A nanobody and its variants against a UPF0102 protein

The starting design was a 125-residue nanobody, modelled against a helix and a neighboring strand of its target, the UPF0102 protein SAMN04488071_0292 from Alphaproteobacteria. All structures and outcomes here came from computation, with no affinity measured.

Target sequence: MTGARQQAEARGRKAEAFAAWFLRLKGYSILEERYRSPYGEIDLVARKGKLIAFVEVKSRKTDRDARESVTFRQRSRIEKAALDWLARHKEMNASVRFDVIAIVPGGLPSHIKDAWRPEG

Starting design: EVQLVESGGGVVQPGGSLRLSCAASGFTLGRSVMYWYRQAAGIERELIAYISSGGDTNYVDSVKGRFTISRDNSENTMYLQMNSLRAEDTGLYYCARPYFVYSPRRNTYKVEYHWGQGTLVTVSS

Numbering is sequential along each chain, without an antibody scheme. In the binder's third complementarity-determining region (CDR3), Phe100 sat among target Glu79, Leu83, Leu86, Val96, Phe98 and Pro118. Binder Tyr109 paired backbone to backbone with target Val96, and binder Lys110 hydrogen-bonded to the backbone of target Asn93. Outside that loop, the binder's Tyr35 and Tyr50 rested against target Ala87. Each substitution was made in the working design, the best binder so far, and compared with it.

Phe100Val was predicted to diminish binding greatly. The phenylalanine ring had spanned a mostly hydrophobic patch between the target's helix and strand, whereas the valine design could not be placed reliably. Valine was probably too short to fill that space, and the starting design was kept.

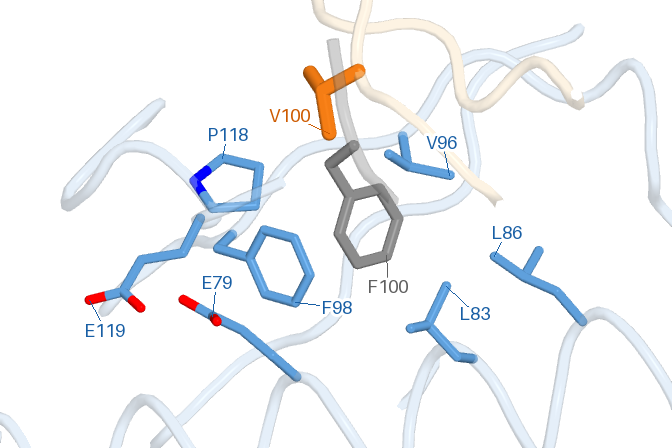
Phe100Val is shown with the old side chain gray, the new one orange, and target residues including Leu83, Leu86, Val96 and Phe98 blue. Each close-up shows one of several predicted models, with close polar atoms joined by dashes; the text goes by what most predictions agree on, which may be fewer bonds.

Asn107Arg, also in CDR3, ranked far better and became the working design. Asparagine had only grazed target Arg97 and Asp114, but the longer, positive arginine formed a salt bridge with Asp114. Binder Tyr102 gained a hydrogen bond to the same aspartate. Engaging this acidic residue plausibly outweighed some packing lost elsewhere.

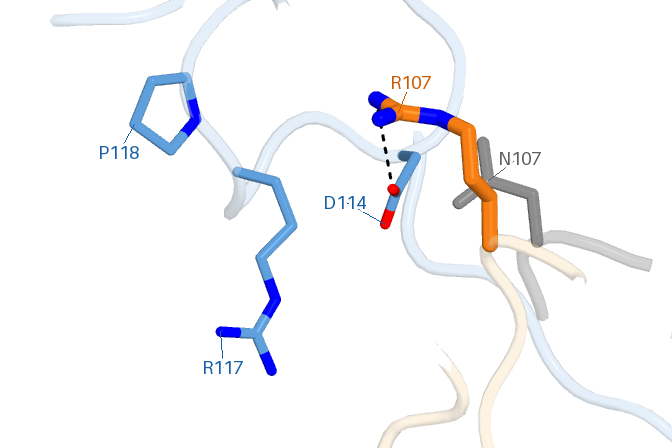
Asn107Arg is shown with target Asp114, Arg117 and Pro118.

Val111Trp was computed to be highly unfavorable. This CDR3 valine had nestled against target Leu83 and Met92, and with tryptophan no dependable binding arrangement emerged. The bulky indole may not have fitted, and valine stayed.

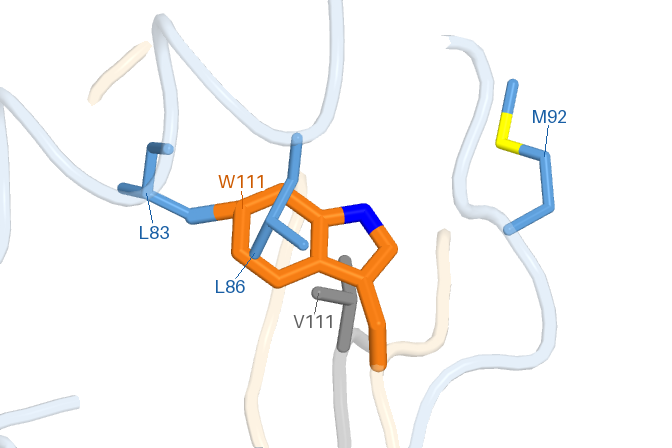
Val111Trp is shown with target Leu83, Leu86 and Met92.

In CDR1, Val33Tyr ranked far worse. Tyrosine kept valine's contacts with target Leu83 and Asp84 and even added a hydrogen bond to Asp84. Several CDR3 contacts shifted, however, suggesting that the larger ring disturbed how the binder sat. An extra hydrogen bond did not guarantee a better design.

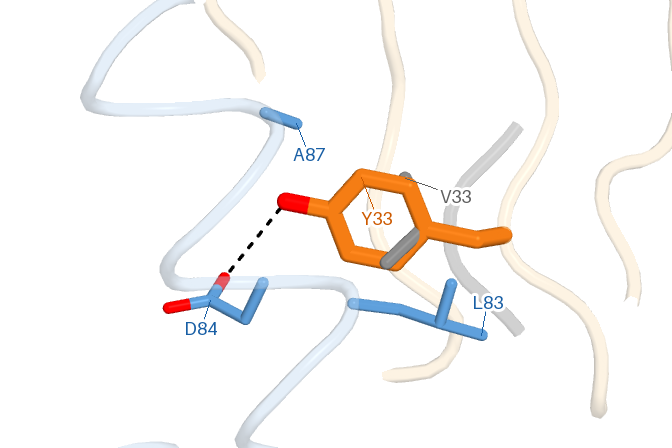
Val33Tyr is shown with target Leu83, Asp84 and Ala87.

Lys110Leu, in CDR3, was predicted to impair binding severely. Leucine still touched target Ser95 but could not make lysine's hydrogen bond to the backbone of target Asn93. The salt bridge from binder Arg107 to target Asp114 also disappeared, so the cost may have arisen partly elsewhere in the loop.

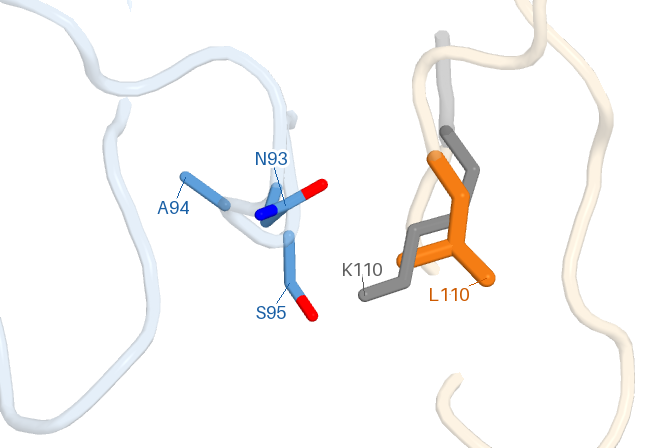
Lys110Leu is shown with target Asn93, Ala94 and Ser95.

The Phe100Tyr design ranked worse. Its added hydroxyl bonded to the backbone of target Glu79, but the ring lost contact with target Ala82, Leu86 and Val96, and binder Tyr102 let go of target Asp114. Together with the valine result, this suggested that the patch suited a large, wholly nonpolar side chain.

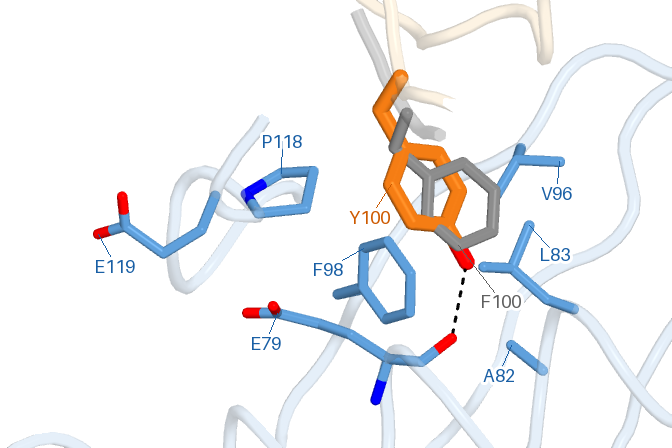
Phe100Tyr is shown with target residues including Glu79, Leu83, Val96 and Phe98.

Tyr102Arg was computed to be unfavorable. The CDR3 tyrosine had hydrogen-bonded to target Asp114 while lying against target Arg117. Arginine made a salt bridge with the aspartate but brought its positive charge close to Arg117, and that repulsion may have outweighed the attraction.

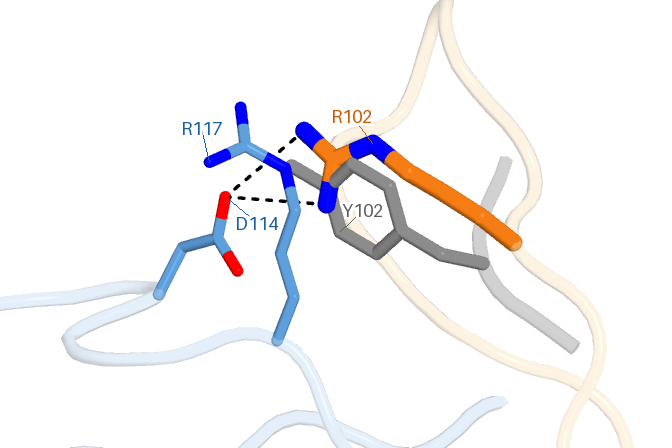
Tyr102Arg is shown with target Asp114 and Arg117.

Thr108Asp, further along CDR3, was predicted to diminish binding sharply. Threonine had only brushed target Leu51, Ser95 and Val96. Aspartate gained a hydrogen bond to Ser95, but binder Lys110 lost its contacts with target Asn93 and Ser95. Possible causes included this rearrangement and the cost of stripping water from a charged group.

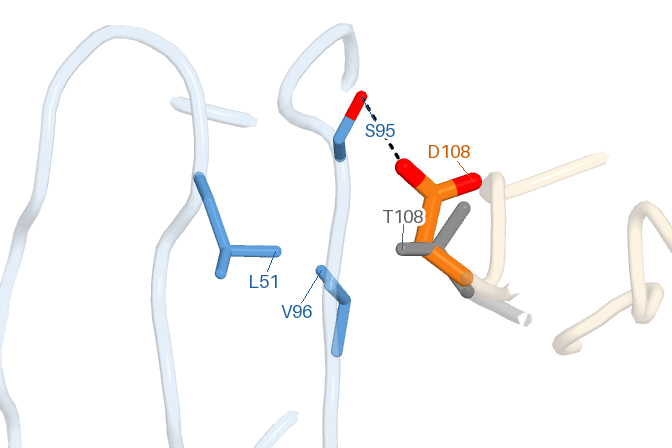
Thr108Asp is shown with target Leu51, Ser95 and Val96.

At the same position, Thr108Tyr ranked about level with the working design. The ring settled against target Ser95, while binder Tyr109 traded a hydrogen bond to target Arg117 for one to the backbone of target Trp116. The site apparently had room for a large neutral residue without rewarding it, so threonine remained.

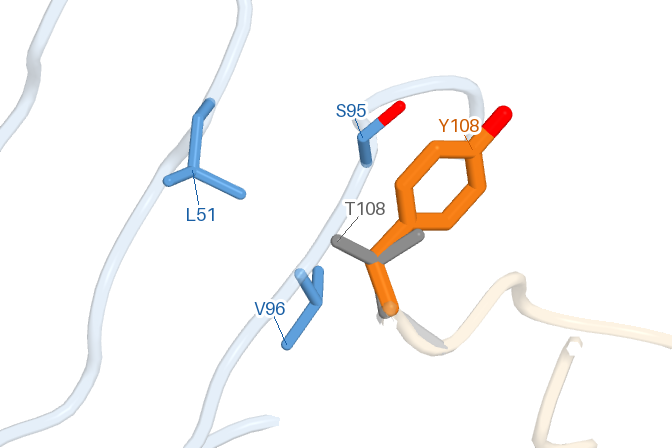
Thr108Tyr is shown with target Leu51, Ser95 and Val96.

Lys110Met was predicted to impair binding. Methionine gave up lysine's contacts with target Asn93 and Ser95 and only skimmed target Ala94 and Val96. As with leucine, a link to target Asp114 also broke, this time from binder Tyr102, again suggesting an effect on the wider loop.

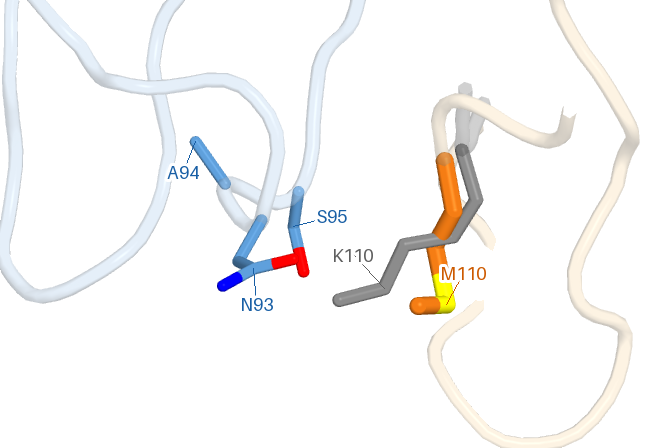
Lys110Met is shown with target Asn93, Ala94 and Ser95.

Arg31Glu, in CDR1, was predicted to boost binding and joined Asn107Arg in the working design. Arginine had held a positive charge near target Lys80. Glutamate formed a salt bridge with that lysine, lay against target Tyr39 and hydrogen-bonded to the tyrosine through its own backbone. Relief of repulsion and a closer fit probably both helped.

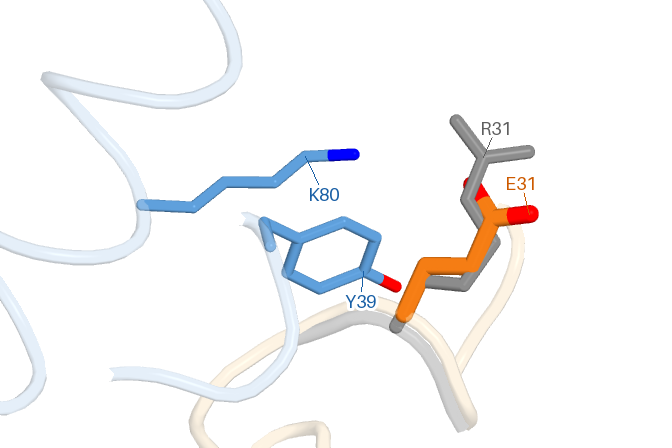
Arg31Glu is shown with target Tyr39 and Lys80.

Lys110His left predicted binding essentially unchanged and was not adopted. Histidine lost the contacts with target Asn93 and Ser95 and scarcely reached target Ala94, so lysine's hydrogen bond appeared dispensable. Unlike leucine and methionine, histidine left contacts elsewhere intact, which may explain why it was tolerated.

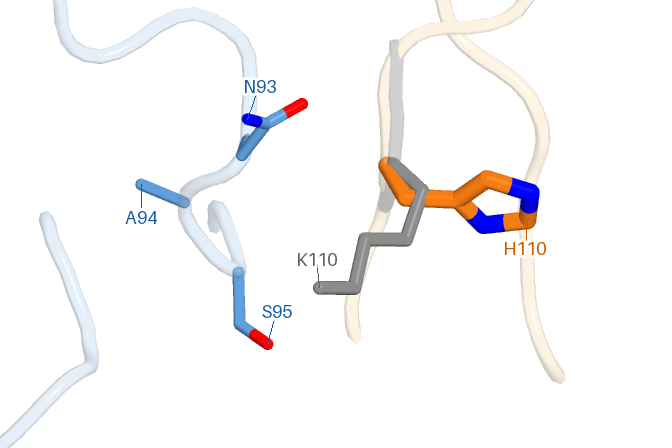
Lys110His is shown with target Asn93, Ala94 and Ser95.

With Glu31Asp, the design ranked worse. Aspartate kept the negative charge and still touched target Tyr39, but lost both the hydrogen bond to it and the salt bridge with target Lys80. One methylene shorter than glutamate, it probably lacked the reach to engage both residues.

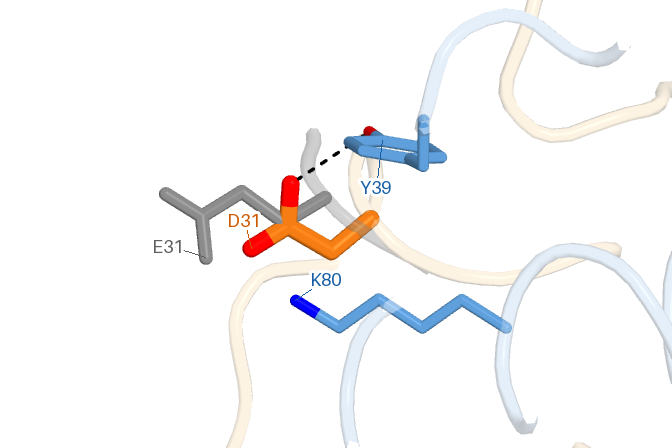
Glu31Asp is shown with target Tyr39 and Lys80.

Ser32Tyr was computed to be favorable and was carried into the working design. This CDR1 serine had made no consistent contact with the target. Tyrosine lay against target Lys80, and binder Glu31 now packed there too, although binder Val33 lost touch with target Asp84. Lysine has a long hydrocarbon stem beneath its charge, and covering it plausibly supplied the gain.

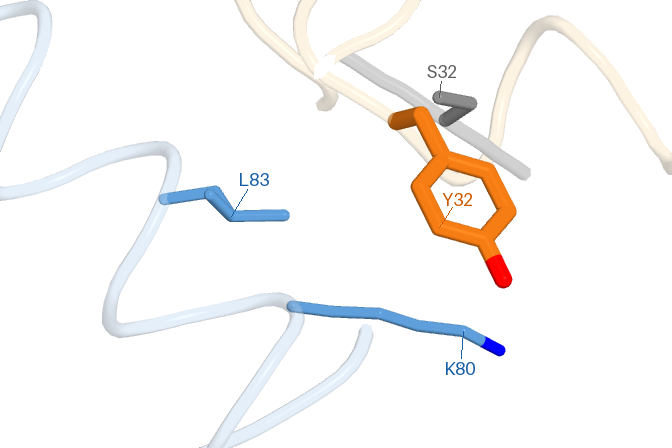
Ser32Tyr is shown with target Lys80 and Leu83.

Tyr32Leu ranked about the same, so tyrosine was retained. Leucine made only glancing contact with target Lys80 and Leu83, where the ring had rested on the lysine. An aromatic residue thus seemed unnecessary, though the contacts did not explain why leucine did as well.

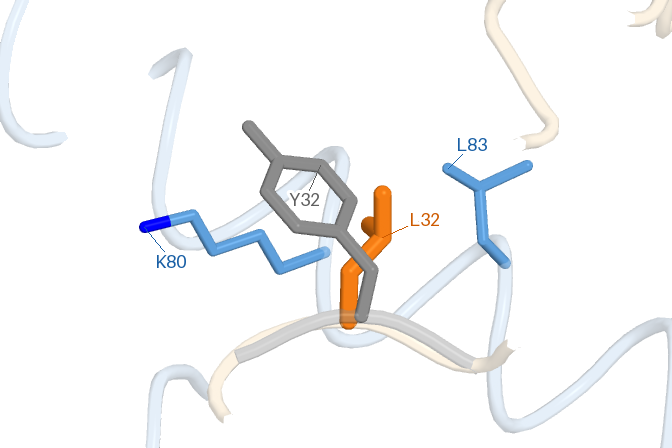
Tyr32Leu is shown with target Lys80 and Leu83.

Glu31Ile was computed to be roughly neutral, and glutamate stayed. Isoleucine could form no salt bridge but still touched both target Tyr39 and Lys80. Reaching both without a positive charge may therefore have mattered more than being acidic. The salt bridge from binder Arg107 to target Asp114, by then absent from the working design, also returned and may have compensated.

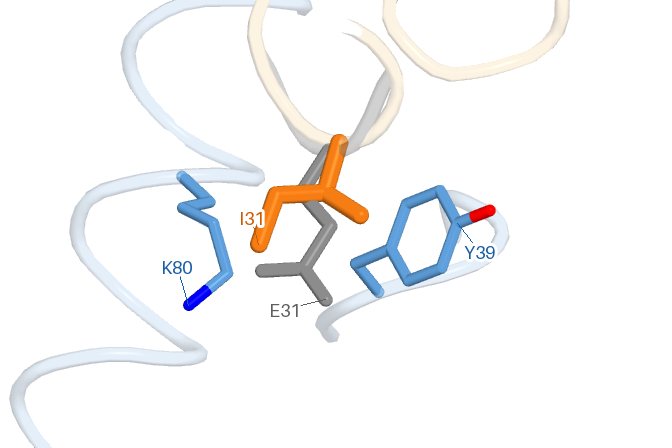
Glu31Ile is shown with target Tyr39 and Lys80.

Tyr102Asp made little difference to predicted binding and was not kept. Aspartate exchanged tyrosine's hydrogen bond to target Asp114 for a salt bridge with target Arg117, amid several shifts elsewhere. Beside this oppositely charged pair, either partner could apparently serve, although arginine had fared worse here.

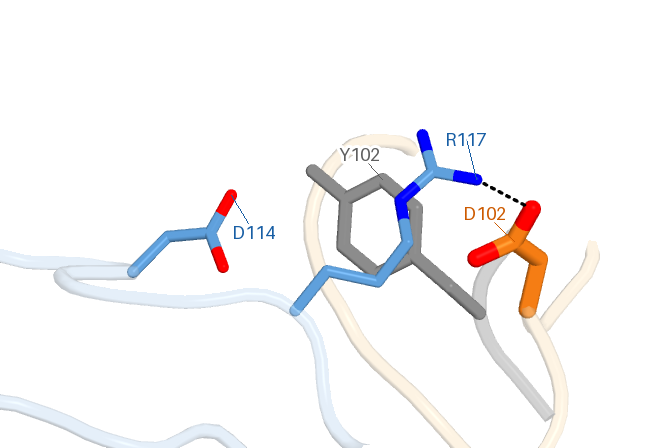
Tyr102Asp is shown with target Asp114 and Arg117.

The best design overall was Arg31Glu + Ser32Tyr + Asn107Arg, which ranked far better than the start and had a confidently predicted interface.

Final design: EVQLVESGGGVVQPGGSLRLSCAASGFTLGEYVMYWYRQAAGIERELIAYISSGGDTNYVDSVKGRFTISRDNSENTMYLQMNSLRAEDTGLYYCARPYFVYSPRRRTYKVEYHWGQGTLVTVSS

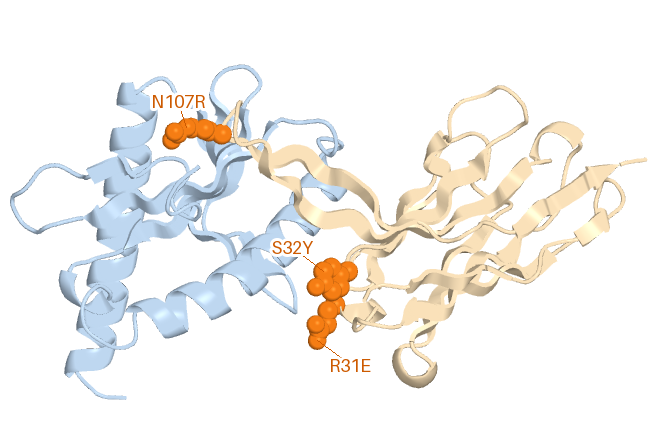
The final complex is shown with the target pale blue, the binder pale orange, and binder Glu31, Tyr32 and Arg107 as orange spheres.

The predictions favored a binder that covered the target's hydrophobic surface around Leu83, Leu86, Met92, Val96 and Phe98, using phenylalanine at binder position 100 and compact valines at 33 and 111. Around this core, binder Tyr109 paired with the backbone of target Val96, and binder Ser53 and Asp56 made polar links to target Asp84 and Arg88 respectively, though these positions were never varied.

Near target Tyr39 and Lys80, the predictions favored glutamate or isoleucine at binder position 31 and tyrosine or leucine at 32. Near target Asp114 and Arg117, they favored arginine at binder position 107, although its salt bridge came and went, and tyrosine or aspartate at 102. Along the target's strand, threonine or tyrosine suited binder position 108, and lysine or histidine suited 110. The binder choices predicted to impair binding were bulky rings at 33 or 111, valine or tyrosine at 100, arginine at 31 or 102, aspartate at 31 or 108, and nonpolar leucine or methionine at 110.